Nanobody design against yeast YCH1

YCH1 is a CDC25-like phosphatase from Saccharomyces cerevisiae. The site considered here is mostly helical, with adjoining loops and part of a strand, and mixes basic, polar and hydrophobic side chains.

Target sequence: MDSYSITNVKYLDPTELHRWMQEGHTTTLREPFQVVDVRGSDYMGGHIKDGWHYAYSRLKQDPEYLRELKHRLLEKQADGRGALNVIFHCMLSQQRGPSAAMLLLRSLDTAELSRCRLWVLRGGFSRWQSVYGDDESVTAGYLPDLWR

Starting nanobody (VHH): EVQLVESGGGLVQPGGSLTLSCAASGSISNFLMMAWYRQAPGKKRELVAEIIWDDDTHYMDSVKGRFTISRDNAKNSVYLQMNSLRAEDTAVYYCAAYVIDYDFDVDSHWGQGTLVTVSS

The predicted pose of the binder on its target:
Amino acid sequence: MDSYSITNVKYLDPTELHRWMQEGHTTTLREPFQVVDVRGSDYMGGHIKDGWHYAYSRLKQDPEYLRELKHRLLEKQADGRGALNVIFHCMLSQQRGPSAAMLLLRSLDTAELSRCRLWVLRGGFSRWQSVYGDDESVTAGYLPDLWR
Amino acid sequence: EVQLVESGGGLVQPGGSLTLSCAASGSISNFLMMAWYRQAPGKKRELVAEIIWDDDTHYMDSVKGRFTISRDNAKNSVYLQMNSLRAEDTAVYYCAAYVIDYDFDVDSHWGQGTLVTVSS
């Protein structure tokens, strides 16, 4: 395949990510994972615990910022076993989330592609907080009044 | 229920130009991306050009520098300007649009296609 399509991005359910967070690794392959939150000004009101914040608009406009994310992910992959499962999300995961996943995917060469598995969190932080917002073990900085 | 209608196909000599148009029946501002695909006889359908919701564009290697995808949200339309046409560009060209709904079904909408023939 000589090109990647945004329509082929894989999605991960919040319940599956929650299970990974409880176990510390992916279920079947027992691989490491990392959440990357690409929200911009709508980041306020909580976030998934241990997630990294890399706003999509900066990833898109600043190649050095995208390179920073890539390097940080590959370093984490090298410190673990198997591929690193990277989970992108925004507020709803309908535009910025899948776009961020594609930005990273297109920046990876063939060897680097084998080191990562890319996902988009289904429903974004909006769905996540509706189920897990009050669970301090997986959600940090939650402000429930902003979601009423 | 979005309908896509392509136009602009036809017969053209090598080196010539055509503009394909794709008019949508409703707003396109919430789509993830819109794209042009083509299918030549006996070949698989292939992605030619895409325009993402934030106006980033991507092209297959063989059309880079010759084709330009663009969009006009006010007219709910997407265009493919095709220059320096070659015989291998002969195909039926399809407009497609993709949106990810709240339940995360990928909804795709397709036109019926417009034939482009490049022949000397």

Residues are numbered sequentially along each chain, not by an antibody scheme. All structures and outcomes here are computed, not measured. Every change is made in the binder, and each design is built on and compared with the working design, the best so far.

1. L32K+I52F+I100L gives a far poorer predicted binder, with no reliable placement on the target. In the starting design, binder L32 in CDR1 rests on target I6 and P98, I52 in CDR2 grazes target I6 and S99, and I100 in CDR3 lies against target Y11 and Q94. A lysine beside nonpolar I6 and P98 is a plausible cost, though the three changes cannot be separated. None is kept.

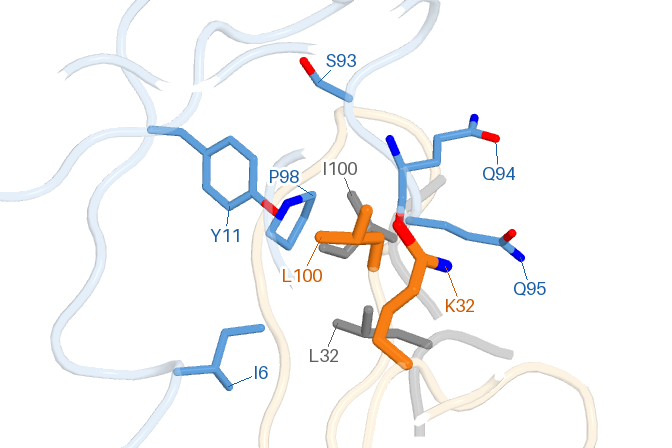
I100L and L32K near target I6, Y11, Q94 and P98, with old side chains gray, new ones orange and target residues blue. Here and below, any dashes link polar atoms that lie close in one sampled model; a bond that most other predictions lack is treated as absent in the text.

2. With W53L+H58D+Y102W, predicted binding is greatly reduced, and the starting design stays. No dependable complex emerges. Binder W53 had spanned target Y56, Q95 and R96 and hydrogen bonded to S99 and the Q95 backbone, which a smaller leucine with no polar group probably cannot reproduce. Binder H58 had hydrogen bonded to target R106, while binder Y102 made only glancing contact.

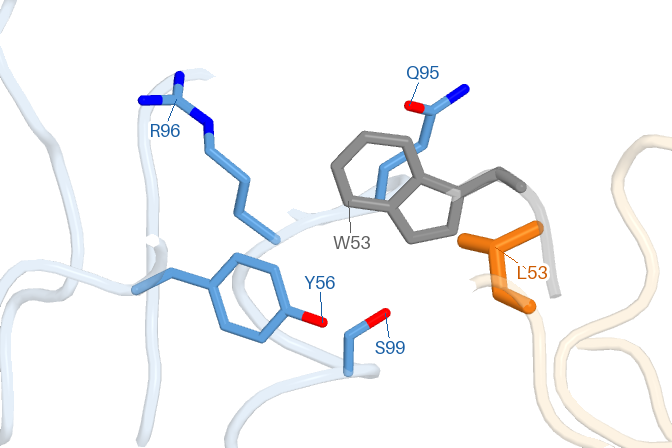
W53L among target Y56, Q95, R96 and S99.

3. H58Q+Y98K+F104D leaves predicted binding essentially unchanged and is not adopted. Binder Q58 still leans on target R106, without histidine's hydrogen bond, and binder K98 meets target T7 as the tyrosine did. Binder D104 gives up phenylalanine's packing on target R122 and G123 and its backbone bond to R122. New contacts elsewhere, such as binder Y102 with target L92, may compensate.

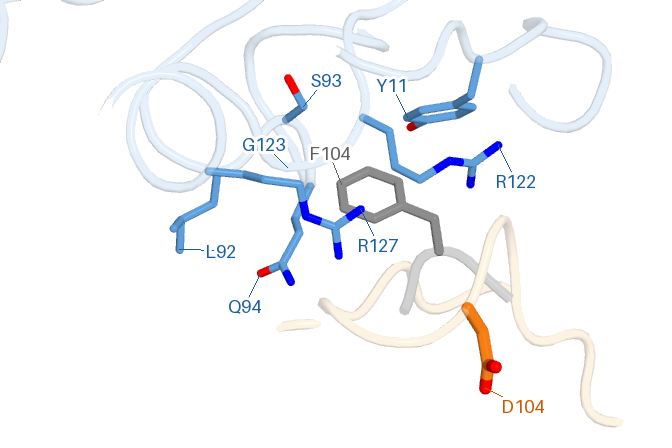
F104D beside target R122, G123 and R127.

4. Y98G+F104D is about as good a predicted binder as the starting design, which remains in place. Binder G98 loses the contact with target T7, while D104 this time forms a hydrogen bond to target Q94 and a salt bridge to R127. Elsewhere, binder D56 loses its salt bridge to target K60. Gains and losses seem to balance, and neither aromatic ring looks essential in this background.

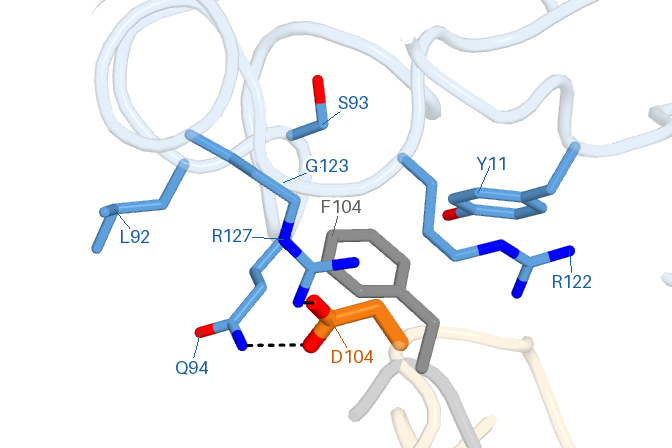
F104D with target Q94, R122 and R127.

5. The modelled interface deteriorates sharply with D54Y+D101H, and both changes are discarded. The binder no longer docks convincingly. Its D54 had formed a salt bridge with target K60 and a hydrogen bond with target Y56, so losing that compact acid is the likelier cause. Binder D101 had bonded to target Q94 through the backbone, but its change may also contribute.

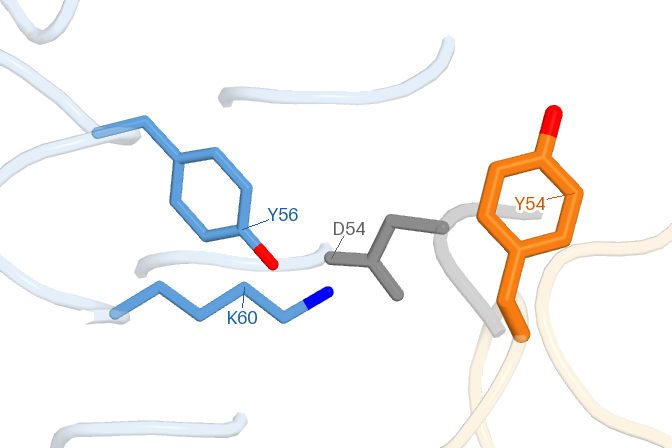
D54Y next to target Y56 and K60.

6. E50K+W53Y+I100S is expected to hurt binding badly and is dropped. No trustworthy bound arrangement is found, so only the old contacts offer clues. Binder E50 had paired with target R106, which a lysine would tend to repel. Tyrosine offers less surface than binder W53, and serine lacks the hydrocarbon that I100 laid against target Y11. Any of these could matter.

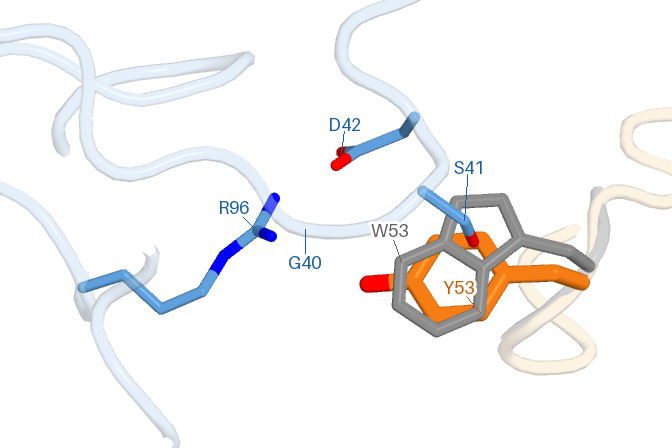
W53Y with target G40, S41, D42 and R96, the old binder overlaid on the new pose.

7. With F104G+V106L, the modelled interaction gets stronger, and this becomes the working design. In CDR3, V106 had no lasting contact, whereas the longer leucine reaches target T7. Binder G104 sheds the ring's packing but keeps the backbone hydrogen bond to target R122. The leucine's added reach is a reasonable explanation, although the two changes arrive together.

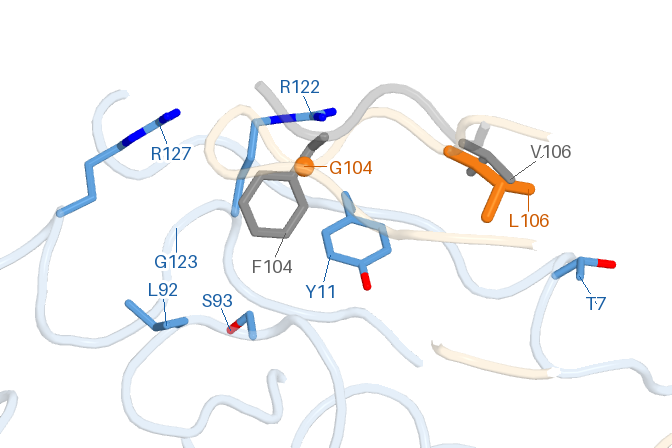
F104G and V106L near target T7, Y11 and R122.

8. Y102E+G104F makes no appreciable difference to predicted binding and is not carried forward. The restored binder F104 covers target R122, G123 and R127, but E102 loses a backbone hydrogen bond to target R127, and binder I100 leaves target Y11. A ring at 104 thus seems optional, which hints that leucine mattered more in design 7.

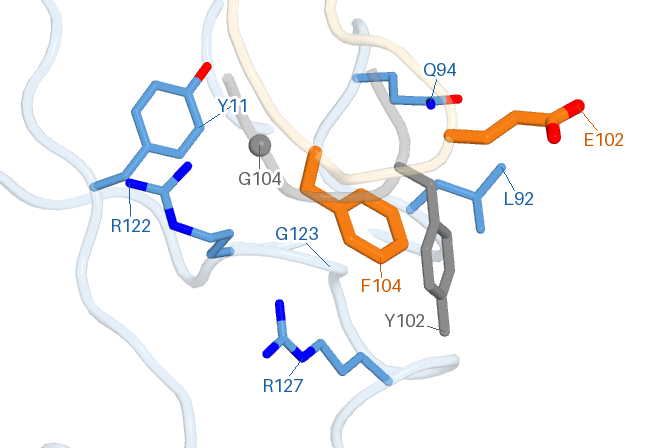
G104F and Y102E alongside target Q94, R122, G123 and R127.

9. I52D+H58Y is a better predicted binder and takes over as the working design. Binder Y58 trades the hydrogen bond to target R106 for packing against both R106 and Y4. Binder D52 leaves target I6 and only brushes S99. Elsewhere, binder L32, Y98 and L106 gain packing on target Q95, I6 and Y11 respectively, while some backbone hydrogen bonds disappear. The broader packing may outweigh those losses.

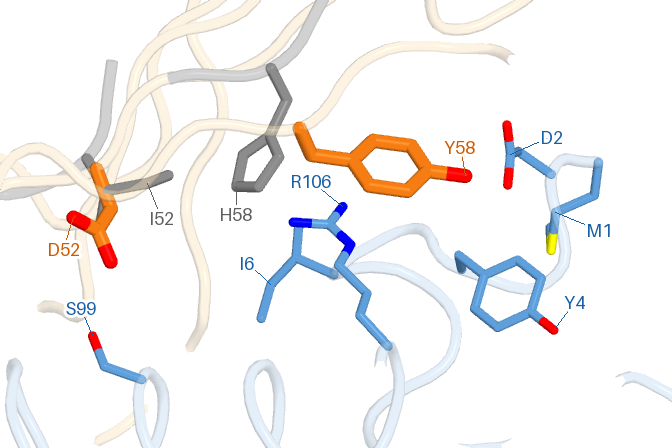
H58Y and I52D with target Y4, I6, S99 and R106.

10. After Y98G+L106V the modelled interaction is much weaker, so the working design stands. Binder G98 loses the packing on target I6 and T7, and V106 keeps target Y11 but exchanges I6 for P98. The whole binder shifts, and its W53 no longer rests on target Y56 or R96. Design 4 tolerated G98 with V106, so the cost apparently depends on the surrounding sequence.

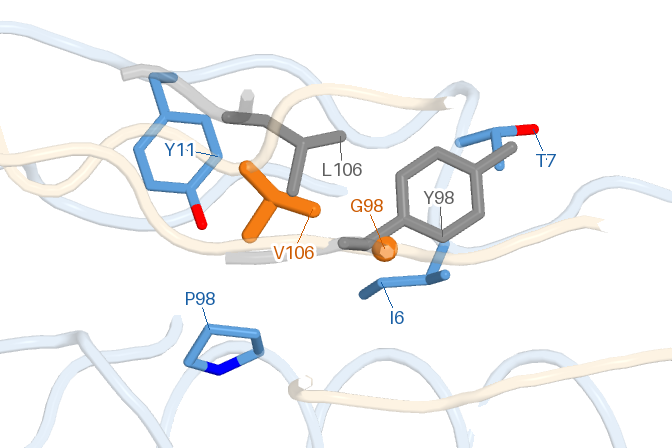
L106V and Y98G near target I6, T7, Y11 and P98.

11. Y58Q+L106F reduces predicted binding severely and is set aside. The binder finds no well-defined position. Its Y58 had lain against target Y4 and R106, and its L106 against target I6 and Y11. Since design 3 tolerated Q58, a rigid phenylalanine may fit poorly in leucine's place, though loss of the tyrosine could also count.

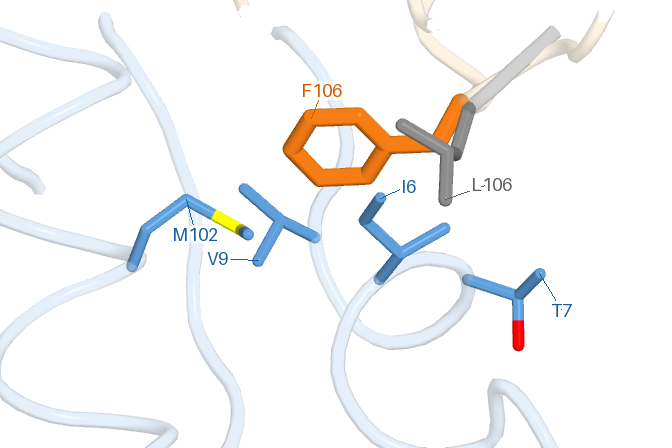
L106F with target I6, T7, V9 and M102, the old binder superimposed on the new pose.

12. Y102E+D103G+G104Y makes a poorer predicted binder and is not kept. Binder positions 102 and 103 both lose backbone hydrogen bonds to target R127, while Y104 keeps the bond to target R122 and adds packing on R122 and G123. The similar design 8 was neutral, which casts suspicion on D103G, perhaps for loosening the loop or removing an acid near arginines.

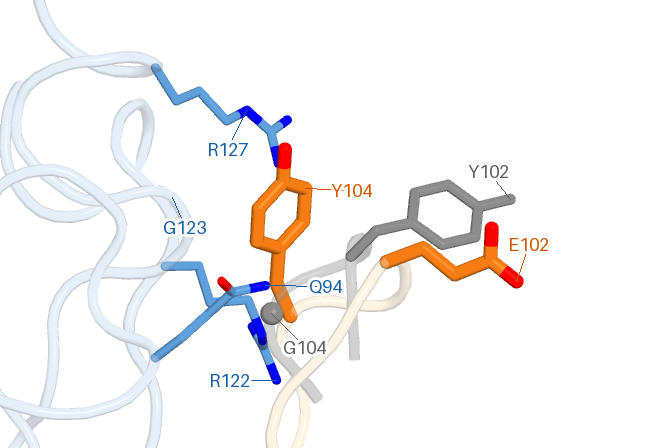
G104Y and Y102E beside target Q94, R122, G123 and R127.

13. Predicted binding is about the same with Y102E+S108A, and the working design is retained. Here binder E102 preserves the backbone hydrogen bond to target R127, and neither serine nor alanine at binder position 108 makes a persistent contact. Neither original side chain appears to contribute much.

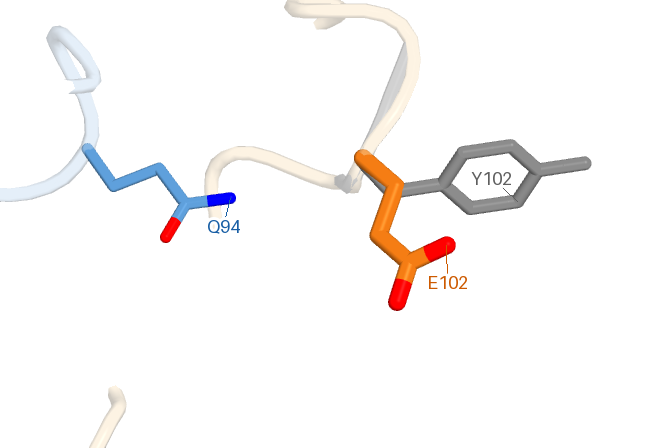
Y102E near target Q94.

14. L32M+D56Y weakens the modelled interaction and is rejected. Binder M32 holds target I6 and P98 but swaps Q95 for S99. The binder's new tyrosine at 56 keeps contact with target K60 and adds L103. However, binder D54 loses hydrogen bonds to target Y56 and K60, and binder M33 leaves target I6. The new packing seems not to repay the disturbance to its neighbors.

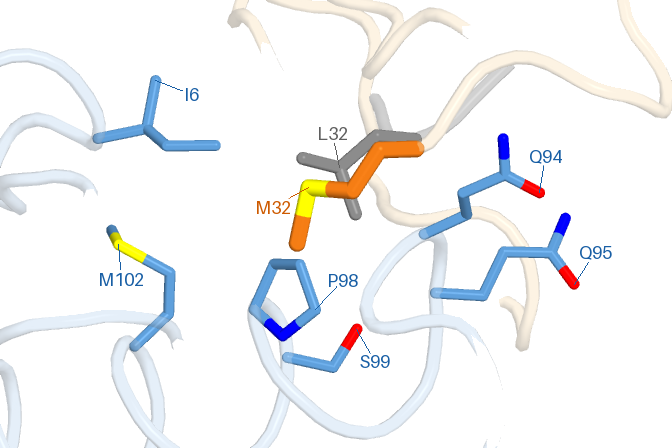
L32M among target I6, Q95, P98 and S99.

15. With D52F+Y58H+Y102E the modelled interface improves, giving a new working design. Binder F52 packs against target M102, a good nonpolar partner for a ring, where aspartate had scarcely reached the target. Binder H58 gives up target Y4 but regains its hydrogen bond to R106, and binder E102 loses the backbone bond to target R127. F52 is a plausible source of the gain, though not isolated. Its presence also suggests that the other changes were the trouble in design 1.

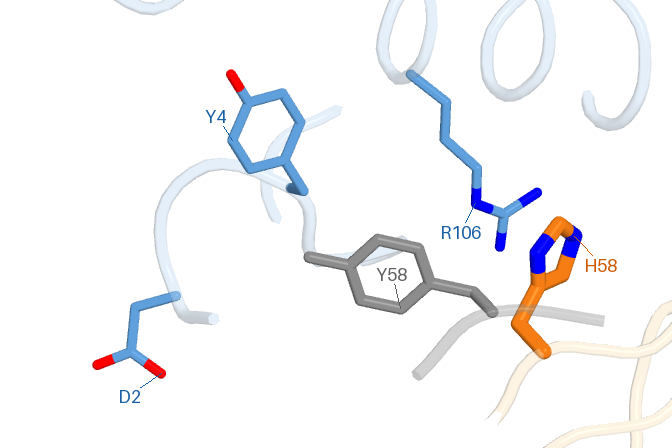
Y58H with target D2, Y4 and R106.

16. W53Y+D54Q+D105Y is a much poorer predicted binder and is discarded. Binder Y53 retains tryptophan's packing partners and gains a backbone bond to target Y56, but loses the hydrogen bond to target S99. Binder Q54 loses the salt bridge to target K60 and the hydrogen bond to target Y56. Binder Y105 touches target R122 where aspartate formed a salt bridge. With much of the packing preserved, the missing polar interactions are the likely cost.

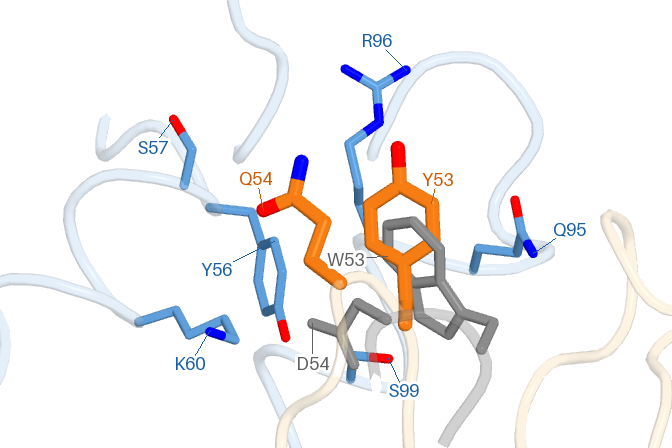
W53Y and D54Q near target Y56, K60, Q95, R96 and S99.

17. Y98V+L106V is expected to hurt binding greatly and is not adopted. The valines still touch target I6 and Y11 respectively, so their own contacts do not explain the drop. Elsewhere, binder M33, F52 and D54 lose packing on target I6, M102 and Y56 respectively. Shorter CDR3 side chains may alter how the other loops sit.

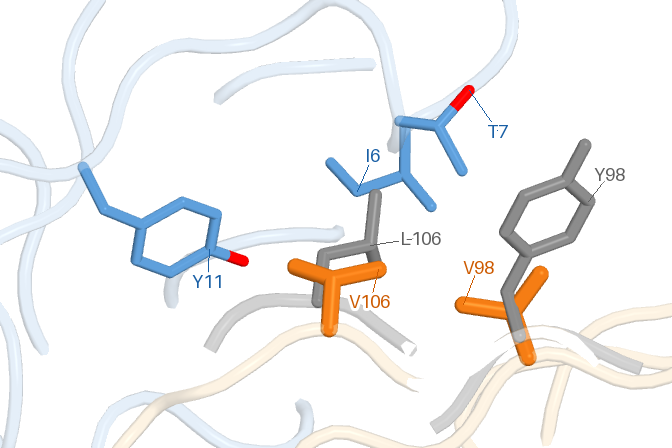
L106V and Y98V beside target I6, T7 and Y11.

Design 15 is the best overall and a far better predicted binder than the start, with a confidently modelled interface. Its net changes are I52F+Y102E+F104G+V106L.

Final sequence: EVQLVESGGGLVQPGGSLTLSCAASGSISNFLMMAWYRQAPGKKRELVAEIFWDDDTHYMDSVKGRFTISRDNAKNSVYLQMNSLRAEDTAVYYCAAYVIDEDGDLDSHWGQGTLVTVSS

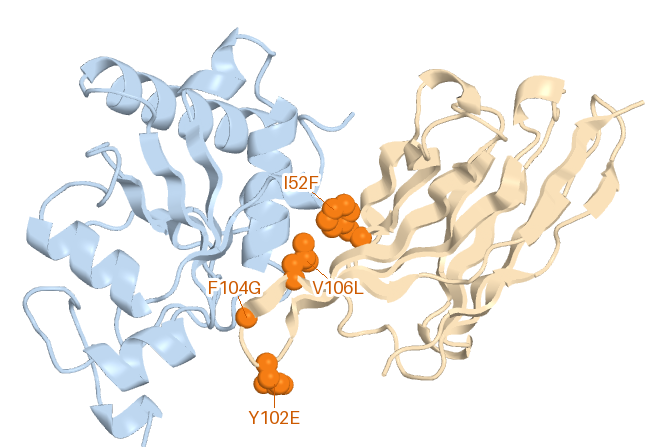
The whole final complex, with the target pale blue, the binder pale orange and side chains that differ from the start as orange spheres.

The predictions favor a binder that covers the target's nonpolar patches and meets its basic residues with acids. In CDR2, that means tryptophan at 53 across target Y56, Q95 and R96, aspartate at 54 for target K60, and glutamate at 50 for target R106. In CDR3, aspartate at 105 pairs with target R122. Every design replacing one of these fares far worse in the models, although always with other changes present.

For packing, the models favor binder L32 and M33 on target I6, phenylalanine at binder 52 against target M102, and histidine or tyrosine at binder 58 along target R106. Binder Y98, I100 and L106 cover target I6 and Y11, with leucine apparently the best size tried at 106. Binder positions 102 and 104, which often bond through the backbone, are more permissive. The predictions argue against neutralizing or reversing the paired acids, replacing W53 with a smaller residue, putting lysine at binder 32, or shortening binder 98 and 106 together.